Tuning a nanobody against an SsgA family protein

The target, an SsgA family sporulation and cell division regulator from Kitasatospora: MEASKTTLKCLAVRVLSSPYPELVLAGRLAYDSALPYAVYLGVAEVYPFAGGEPPVCWTFGRDLLDRGRRAPAGAGDVRVAPGADGLVLIELRGSAGSAVLGVPGTQVGAFLDEAFALVPAGTETDHLDLDGCLAQLLV

The starting nanobody: QVQLQESGGGLVQAGGSLRLSCAVSGITEEIRYGYWYRQAPGKQRELVAIIDIDGRANYADSAKGRFTISRDNTKNTVYLQMDNLKPEDTAVYYCNAFADFEHYWGQGTQVTVSS

Computed backbone of the complex, before any changes:
């Protein structure tokens, strides 16, 4: 059994739904091979906007991010679509509020290339951690 | 072509009320986020209120308790109810709508509050 492996990419994030959509914030995408179906998105403090507190950390499907960067995907709390100017658009809807983020598609692509190199599509079960797998049943 | 039609501005005495409306046409999805900004002469444009797709609102400190943002998705319209108006609320008020992953701006409507 191989030890879990991780990848992390720092991102330039714009909060497109905010009053200051040109402001660039630091964000991070992270992937852990022990939790092979999920990606983690963290954003530094963002301005308050419609619906309350800004989203800070989100977990959603690796497949959703990969599909969504090429064509609109998602119908639940996370929606991903390609955008203008090489951006990938990520809409996050939570109980405390919602936001639309813009992230450079090259940074998302590089991150996913590394994540799929750690755990190729269709091999996720070879890397399962039972506790991590249960955590990925988040909706 | 996306168009925003603002209405409801004008002259009002201090303590009075106005209701601004912003009707949006030409979008392919419903309004995701609605905004009201204002700009007084010689000052920077400032956010007044935001409403998200689920109807959650957030307000600038200067507007909280006196102003209410709302929306009617059947009319693709965003409203700003302004109560207990003060002379310092005098400004051009701008509607902004976020839809189809783009921000769209109205041309602004003047609100003048006399003492």
């Amino acid at each position: 059994m191989e030890a879990s492996k991780t990848t992390l990419k720092c991102l330039a994030v714009r909060v497109l739904s905010s009053p200051y959509p040109e402001l660039v914030l630091a964000g991070r995408l992270a992937y852990d091979s022990a939790l092979p179906y999920a990606v983690y998105l963290g954003v530094a403090e963002v301005y308050p906007f419609a619906g309350g507190e800004p989203p800070v950390c989100w977990t959603f499907g690796r497949d959703l991010l990969d599909r969504g960067r090429r064509a609109p995907a998602g119908a639940g709390d996370v929606r991903v679509a390609p955008g203008a100017d090489g951006l990938v658009l990520i809409e996050l809807r939570g109980s405390a509020g919602s936001a639309v983020l813009g992230v450079p598609g090259t940074q998302v692509g590089a991150f996913l290339d590394e994540a799929f190199a750690l755990v190729p599509a269709g091999t996720e079960t070879d890397h399962l951690d039972l506790d991590g797998c249960l955590a990925q049943l988040l909706v | 072509q996306v168009q925003l039609q603002e209405s409801g501005g004008g002259l009002v005495q201090a303590g009075g009320s106005l209701r601004l409306s912003c009707a949006v046409s030409g979008i392919t999805e419903e309004i995701r986020y609605g905004y009201w900004y204002r700009q007084a002469p010689g000052k920077q444009r400032e956010l007044v209120a935001i409403i998200d797709i689920d109807g959650r609102a957030n307000y600038a400190d200067s507007a909280k308790g006196r102003f209410t943002i709302s929306r009617d998705n059947t009319k693709n319209t965003v409203y700003l109810q302004m109560d207990n108006l003060k002379p310092e609320d005098t400004a051009v008020y701008y509607c902004n709508a976020f839809a189809d992953f783009e921000h769209y701006w109205g041309q602004g409507t003047q609100v003048t509050v006399s003492s």

The site spans target strands carrying R79, E91, R93 and the hydrophobic A81, L89 and V100, along with loops that include L16 to P19. Numbering is sequential along each chain and follows no antibody scheme. All structures and binding effects here are computed, with none measured experimentally.

The first mutant, E29->D, shortens a CDR1 glutamate that forms a salt bridge with target R79. Predicted binding is reduced, so the starting design remains the baseline, the best design so far. No reliable pose emerges, but since the charge is unchanged, reach may be what matters.

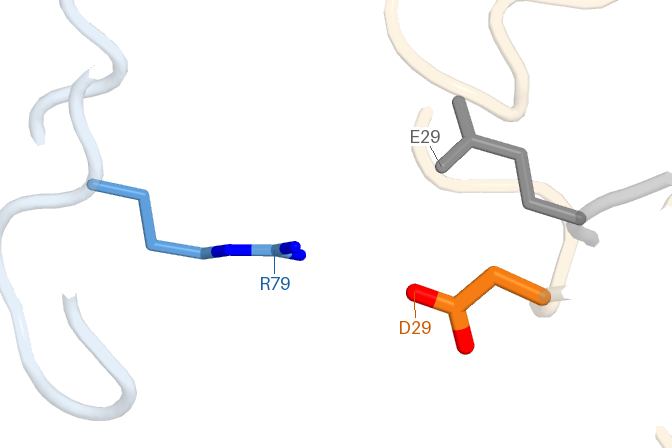
E29->D beside target R79, with the old side chain gray, the new one orange and the target blue. The close-ups each come from a single predicted structure, whose polar contacts are dashed; a bond that most other predictions lack is treated as absent in the text.

In CDR2, N58->Y puts an aromatic ring where asparagine only grazes target F49. This is a poorer predicted binder and is set aside. Its placement is uncertain, and the original contact is too slight to explain the result.

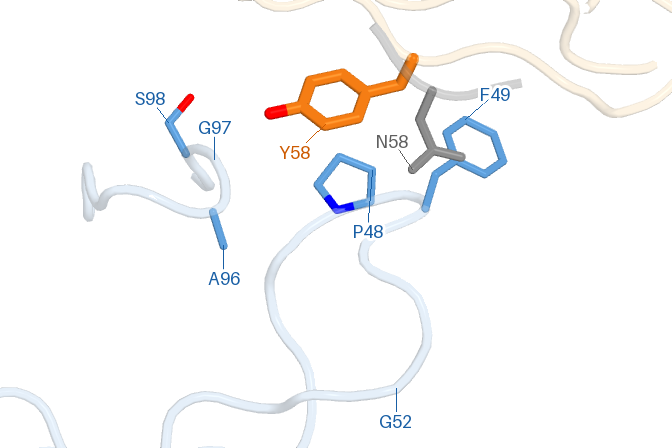
N58->Y with target residues including F49, G97 and S98.

Y35->T replaces a CDR1 tyrosine that rests against target S17 and hydrogen bonds to its backbone. Predicted binding is reduced, and tyrosine stays. There is no dependable pose, though threonine is probably too short to make the same bond.

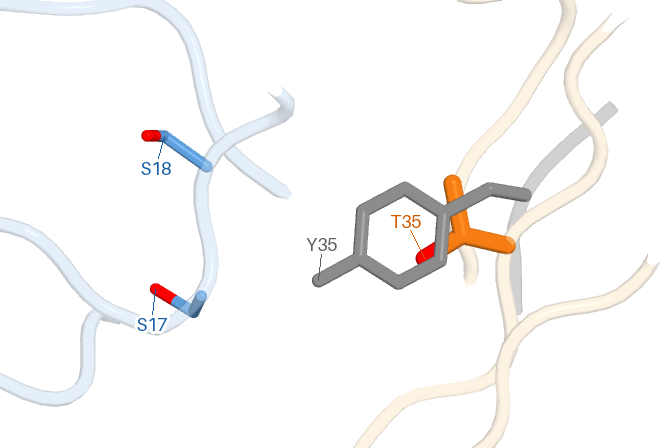
Y35->T near target S17 and S18.

The next mutant pairs T28->S, at a CDR1 position with no steady contact, with H103->R in CDR3, where histidine hydrogen bonds to the backbone of target L16. Predicted binding is greatly improved, and both replacements enter the baseline.

Binder S28 still has no lasting contact, but R103 bonds to the backbone of target L16, S17 and S18. Arginine's long, multi-donor side chain suits a run of backbone carbonyls. Binder Y35 also gains packing against target P19 and Y37 a bond to that proline's backbone, while binder I50 loses target F49. The contacts point toward the arginine, but neither replacement is tested alone.

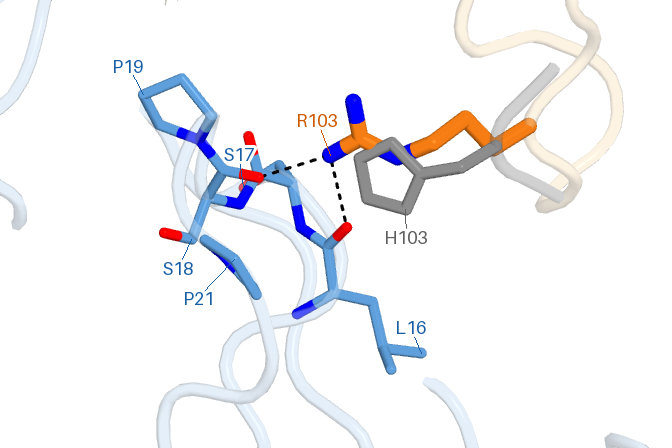
H103->R along target L16, S17, S18 and P19.

Y33->F removes the hydroxyl from a CDR1 ring that lies against target S17, S98, A99 and V100 and hydrogen bonds to S98 and A99. The result is a better predicted binder and becomes the baseline. Phenylalanine keeps the packing on target S17, S98 and A99 without those bonds. Perhaps they did not repay the cost of stripping water from the hydroxyl; the contacts alone do not explain the gain.

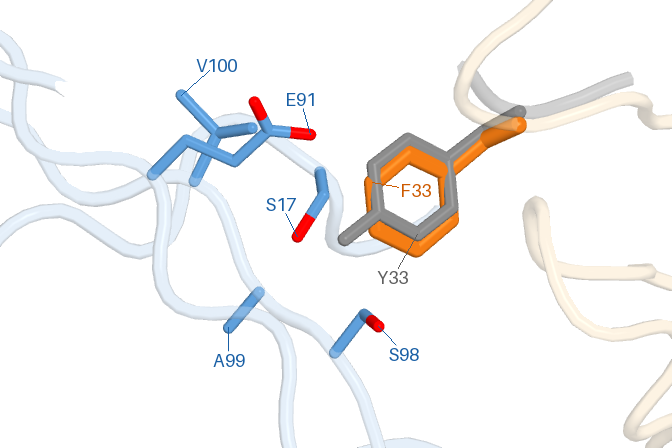
Y33->F among target S17, S98, A99 and V100.

F33->G then removes that ring from its place against target S17, S98 and A99. Predicted binding is sharply reduced, so phenylalanine is kept. The complex cannot be modelled with confidence, but glycine likely leaves a gap and loosens the loop.

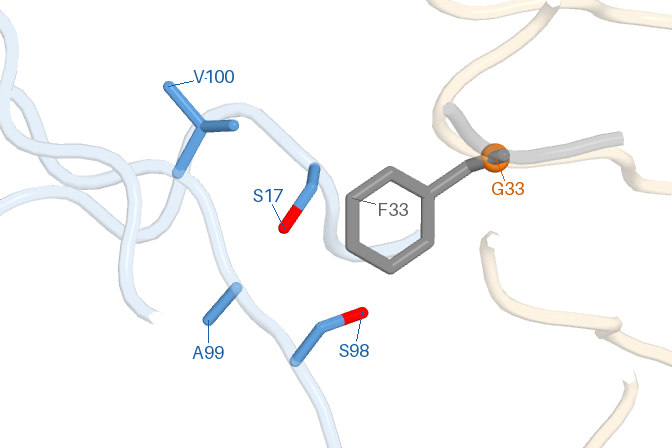
F33->G with target S17, S98, A99 and V100.

E29->W trades the salt bridge to target R79 for a large neutral ring. This much poorer predicted binder is dropped. Tryptophan only brushes R79, and binder F101 loses its packing on target R79, E91 and V100. The glutamate may therefore help hold the neighbouring patch together too.

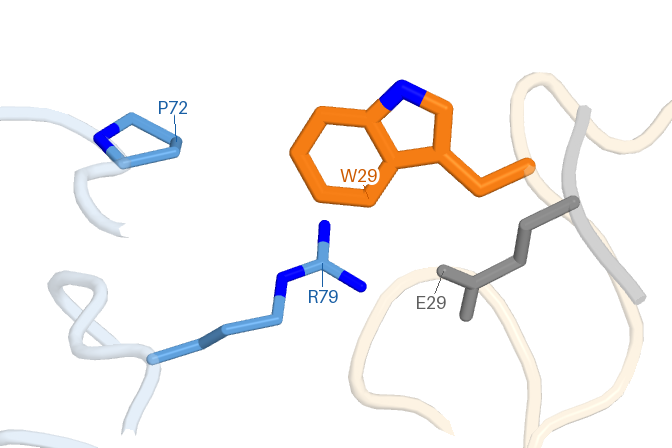
E29->W near target P72 and R79.

I53->T and F101->Y come together. The CDR2 isoleucine leans on target R93, and the CDR3 phenylalanine covers target R79, A81, L89, E91 and V100. Predicted binding is greatly reduced, and the baseline stands. Threonine still touches R93, whereas tyrosine retains only A81 and L89. Its hydroxyl may fit this patch badly, although either replacement could contribute.

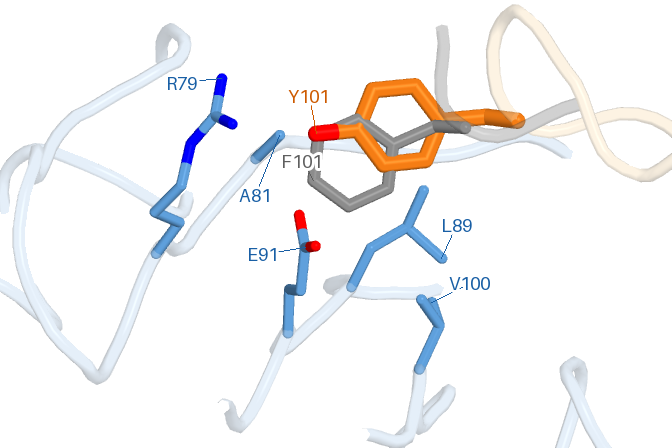
F101->Y with target R79, A81, L89, E91 and V100.

Also in CDR3, F98->L changes a ring that contacts target L16, S17 and V100. Predicted binding is improved, and leucine is carried forward. It keeps all three contacts, while binder F33 regains target V100 and binder Y35 packs against target S17 again. Binder R103 gives up its bond to S17. The smaller side chain plausibly lets its neighbours settle closer.

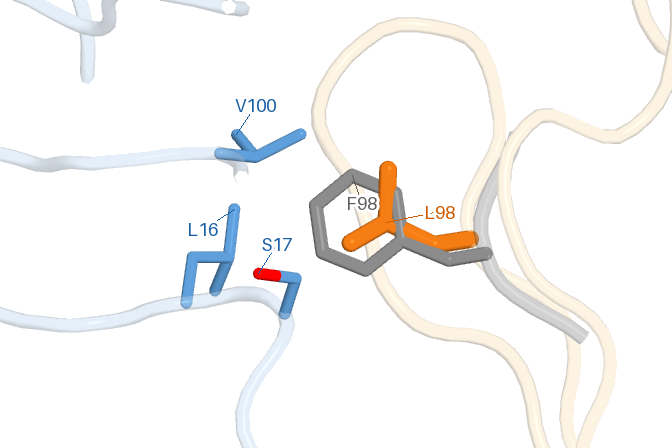
F98->L beside target L16, S17 and V100.

Another mutant combines D54->F, at a CDR2 salt bridge to target R93, with R103->Y, where arginine bonds to the backbone of target L16 and S18. It is a far poorer predicted binder, and neither replacement is kept. No trustworthy pose is found. Losing two polar anchors is a likely cause, with the share of each unknown.

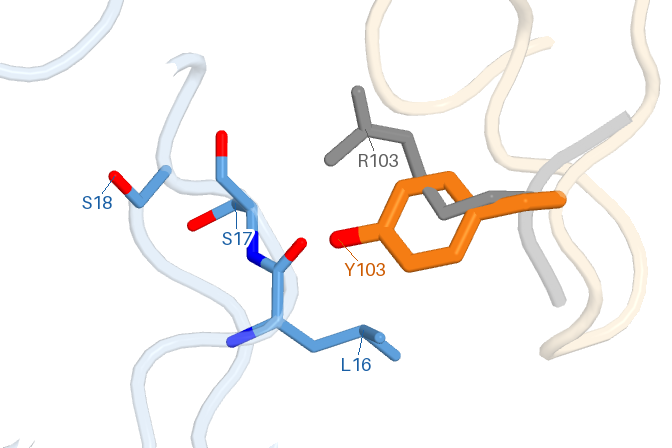
R103->Y laid onto the earlier design's pose, with target L16, S17 and S18.

F101->S puts a small polar residue in place of the ring spanning target R79, A81, L89, E91 and V100. Predicted binding is strongly reduced, leaving the baseline as it is. Serine merely skims target P82 and L89. Elsewhere, binder D52 gains a bond to the backbone of target S98, and binder R56 loses target A96. One added bond apparently cannot replace so much hydrophobic packing.

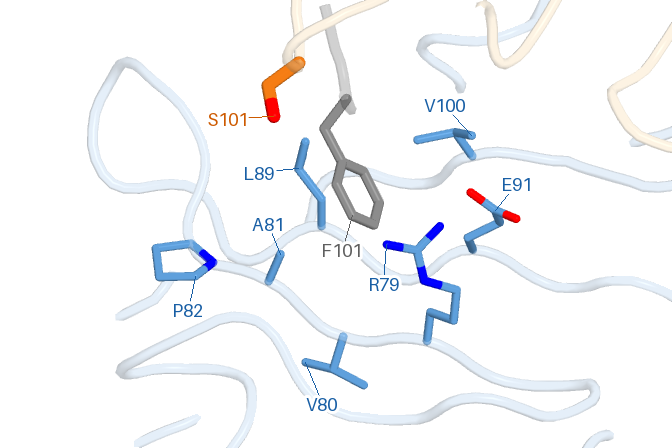
F101->S with target residues including A81, P82, L89 and V100.

D54->Y alters only the aspartate paired with target R93. Predicted binding is reduced, so aspartate remains. Tyrosine lies against R93 but offers no opposite charge, which probably accounts for the loss. Binder I53 and R56 also lose their packing on target R93 and A96 respectively, though binder R32 gains some on target E91.

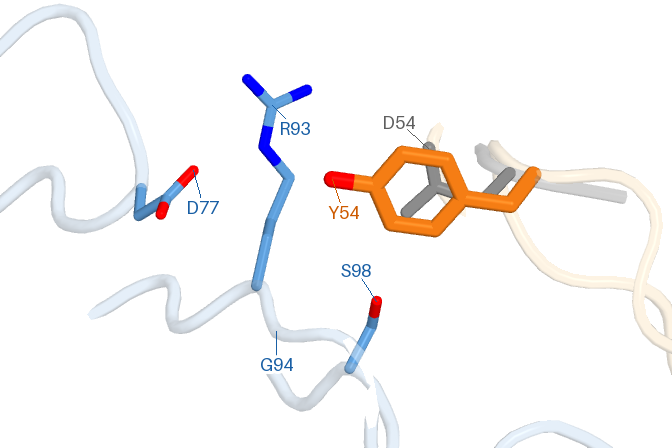
D54->Y near target D77, R93, G94 and S98.

Y35->S is tried with D52->T. The tyrosine bonds to the backbone of target S17 and packs against S17 and P19, while the CDR2 aspartate sits against target S98. The pair gives a much poorer predicted binder and is discarded. Its pose is unresolved. The earlier threonine mutant at binder position 35 suggests that losing the tyrosine is part of the reason.

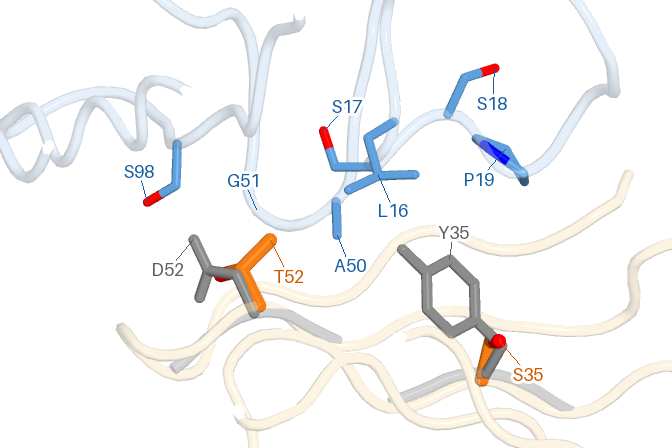
Y35->S and D52->T laid onto the earlier design's pose, with target residues including S17, P19 and S98.

D52->G takes away the side chain next to target S98. Predicted binding is reduced, and the baseline holds. Glycine makes no lasting contact. Binder D54 also loses its salt bridge to target R93, R56 its bond to target G94, and Y35 its packing on target P19. The aspartate may help shape CDR2 for its neighbours.

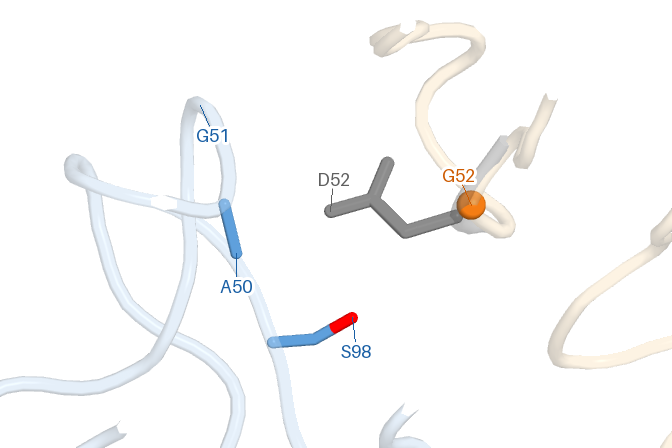
D52->G with target A50, G51 and S98.

F101->L offers a smaller hydrophobic group where the ring meets target R79, A81, L89, E91 and V100. This is a far poorer predicted binder, so the ring stays. Leucine reaches only L89. Binder R32 gains packing on target E91 and sheds a like-charge approach to target R93, evidently without compensating. Taken with the serine and tyrosine mutants, this suggests the patch prefers a broad, flat, nonpolar side chain.

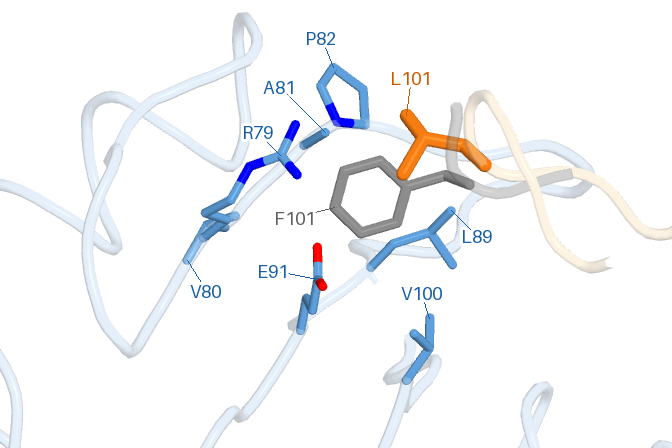
F101->L among target R79, A81, L89, E91 and V100.

I50->L moves the branch point of a CDR2 side chain touching target P19 and A50. Predicted binding is essentially unchanged, and the baseline keeps isoleucine. Leucine makes the same contacts, which may explain the tolerance, although binder Y35 loses its packing on target S17 and P19.

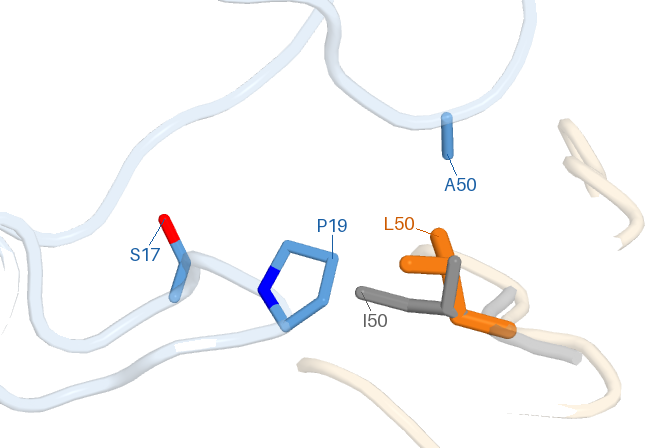
I50->L beside target S17, P19 and A50.

The best design overall carries T28->S, Y33->F, F98->L and H103->R. It is a far better predicted binder than the start, with a confidently modelled interface.

Its sequence: QVQLQESGGGLVQAGGSLRLSCAVSGISEEIRFGYWYRQAPGKQRELVAIIDIDGRANYADSAKGRFTISRDNTKNTVYLQMDNLKPEDTAVYYCNALADFERYWGQGTQVTVSS

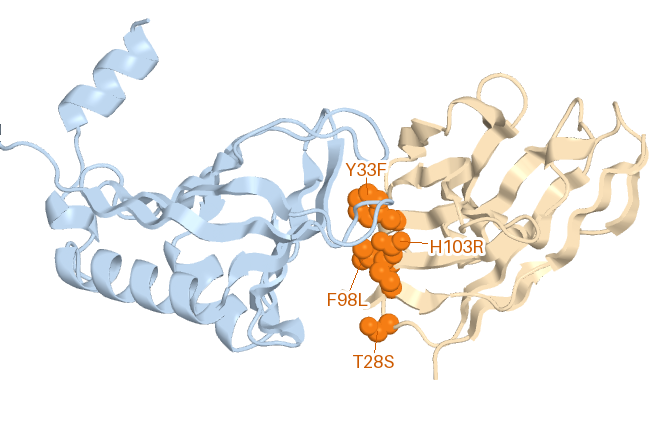
The final complex, with the target pale blue, the binder pale orange and the side chains that differ from the start as orange spheres.

Against this target, the predictions favor closely fitted hydrophobic packing supported by polar anchors. The packing comes from binder F101 over the target's A81, L89 and V100 patch, binder F33 against target S98 and A99, and binder L98, preferred to phenylalanine, beside target L16. Along the target's L16 to P19 loop, they favor long side chains that can bond to backbone, as binder Y35 and R103 do, though the arginine's evidence comes only from paired replacements.

Target R79 and R93 are best met by acids, glutamate at binder position 29 and aspartate at 54, with binder D52 apparently in support. Binder position 50 accepts isoleucine or leucine. The predictions argue against swapping those salt bridges for aromatic rings, shortening the binder's side chains at 29, 35 or 101, putting glycine at 33 or 52, or placing tyrosine at 58.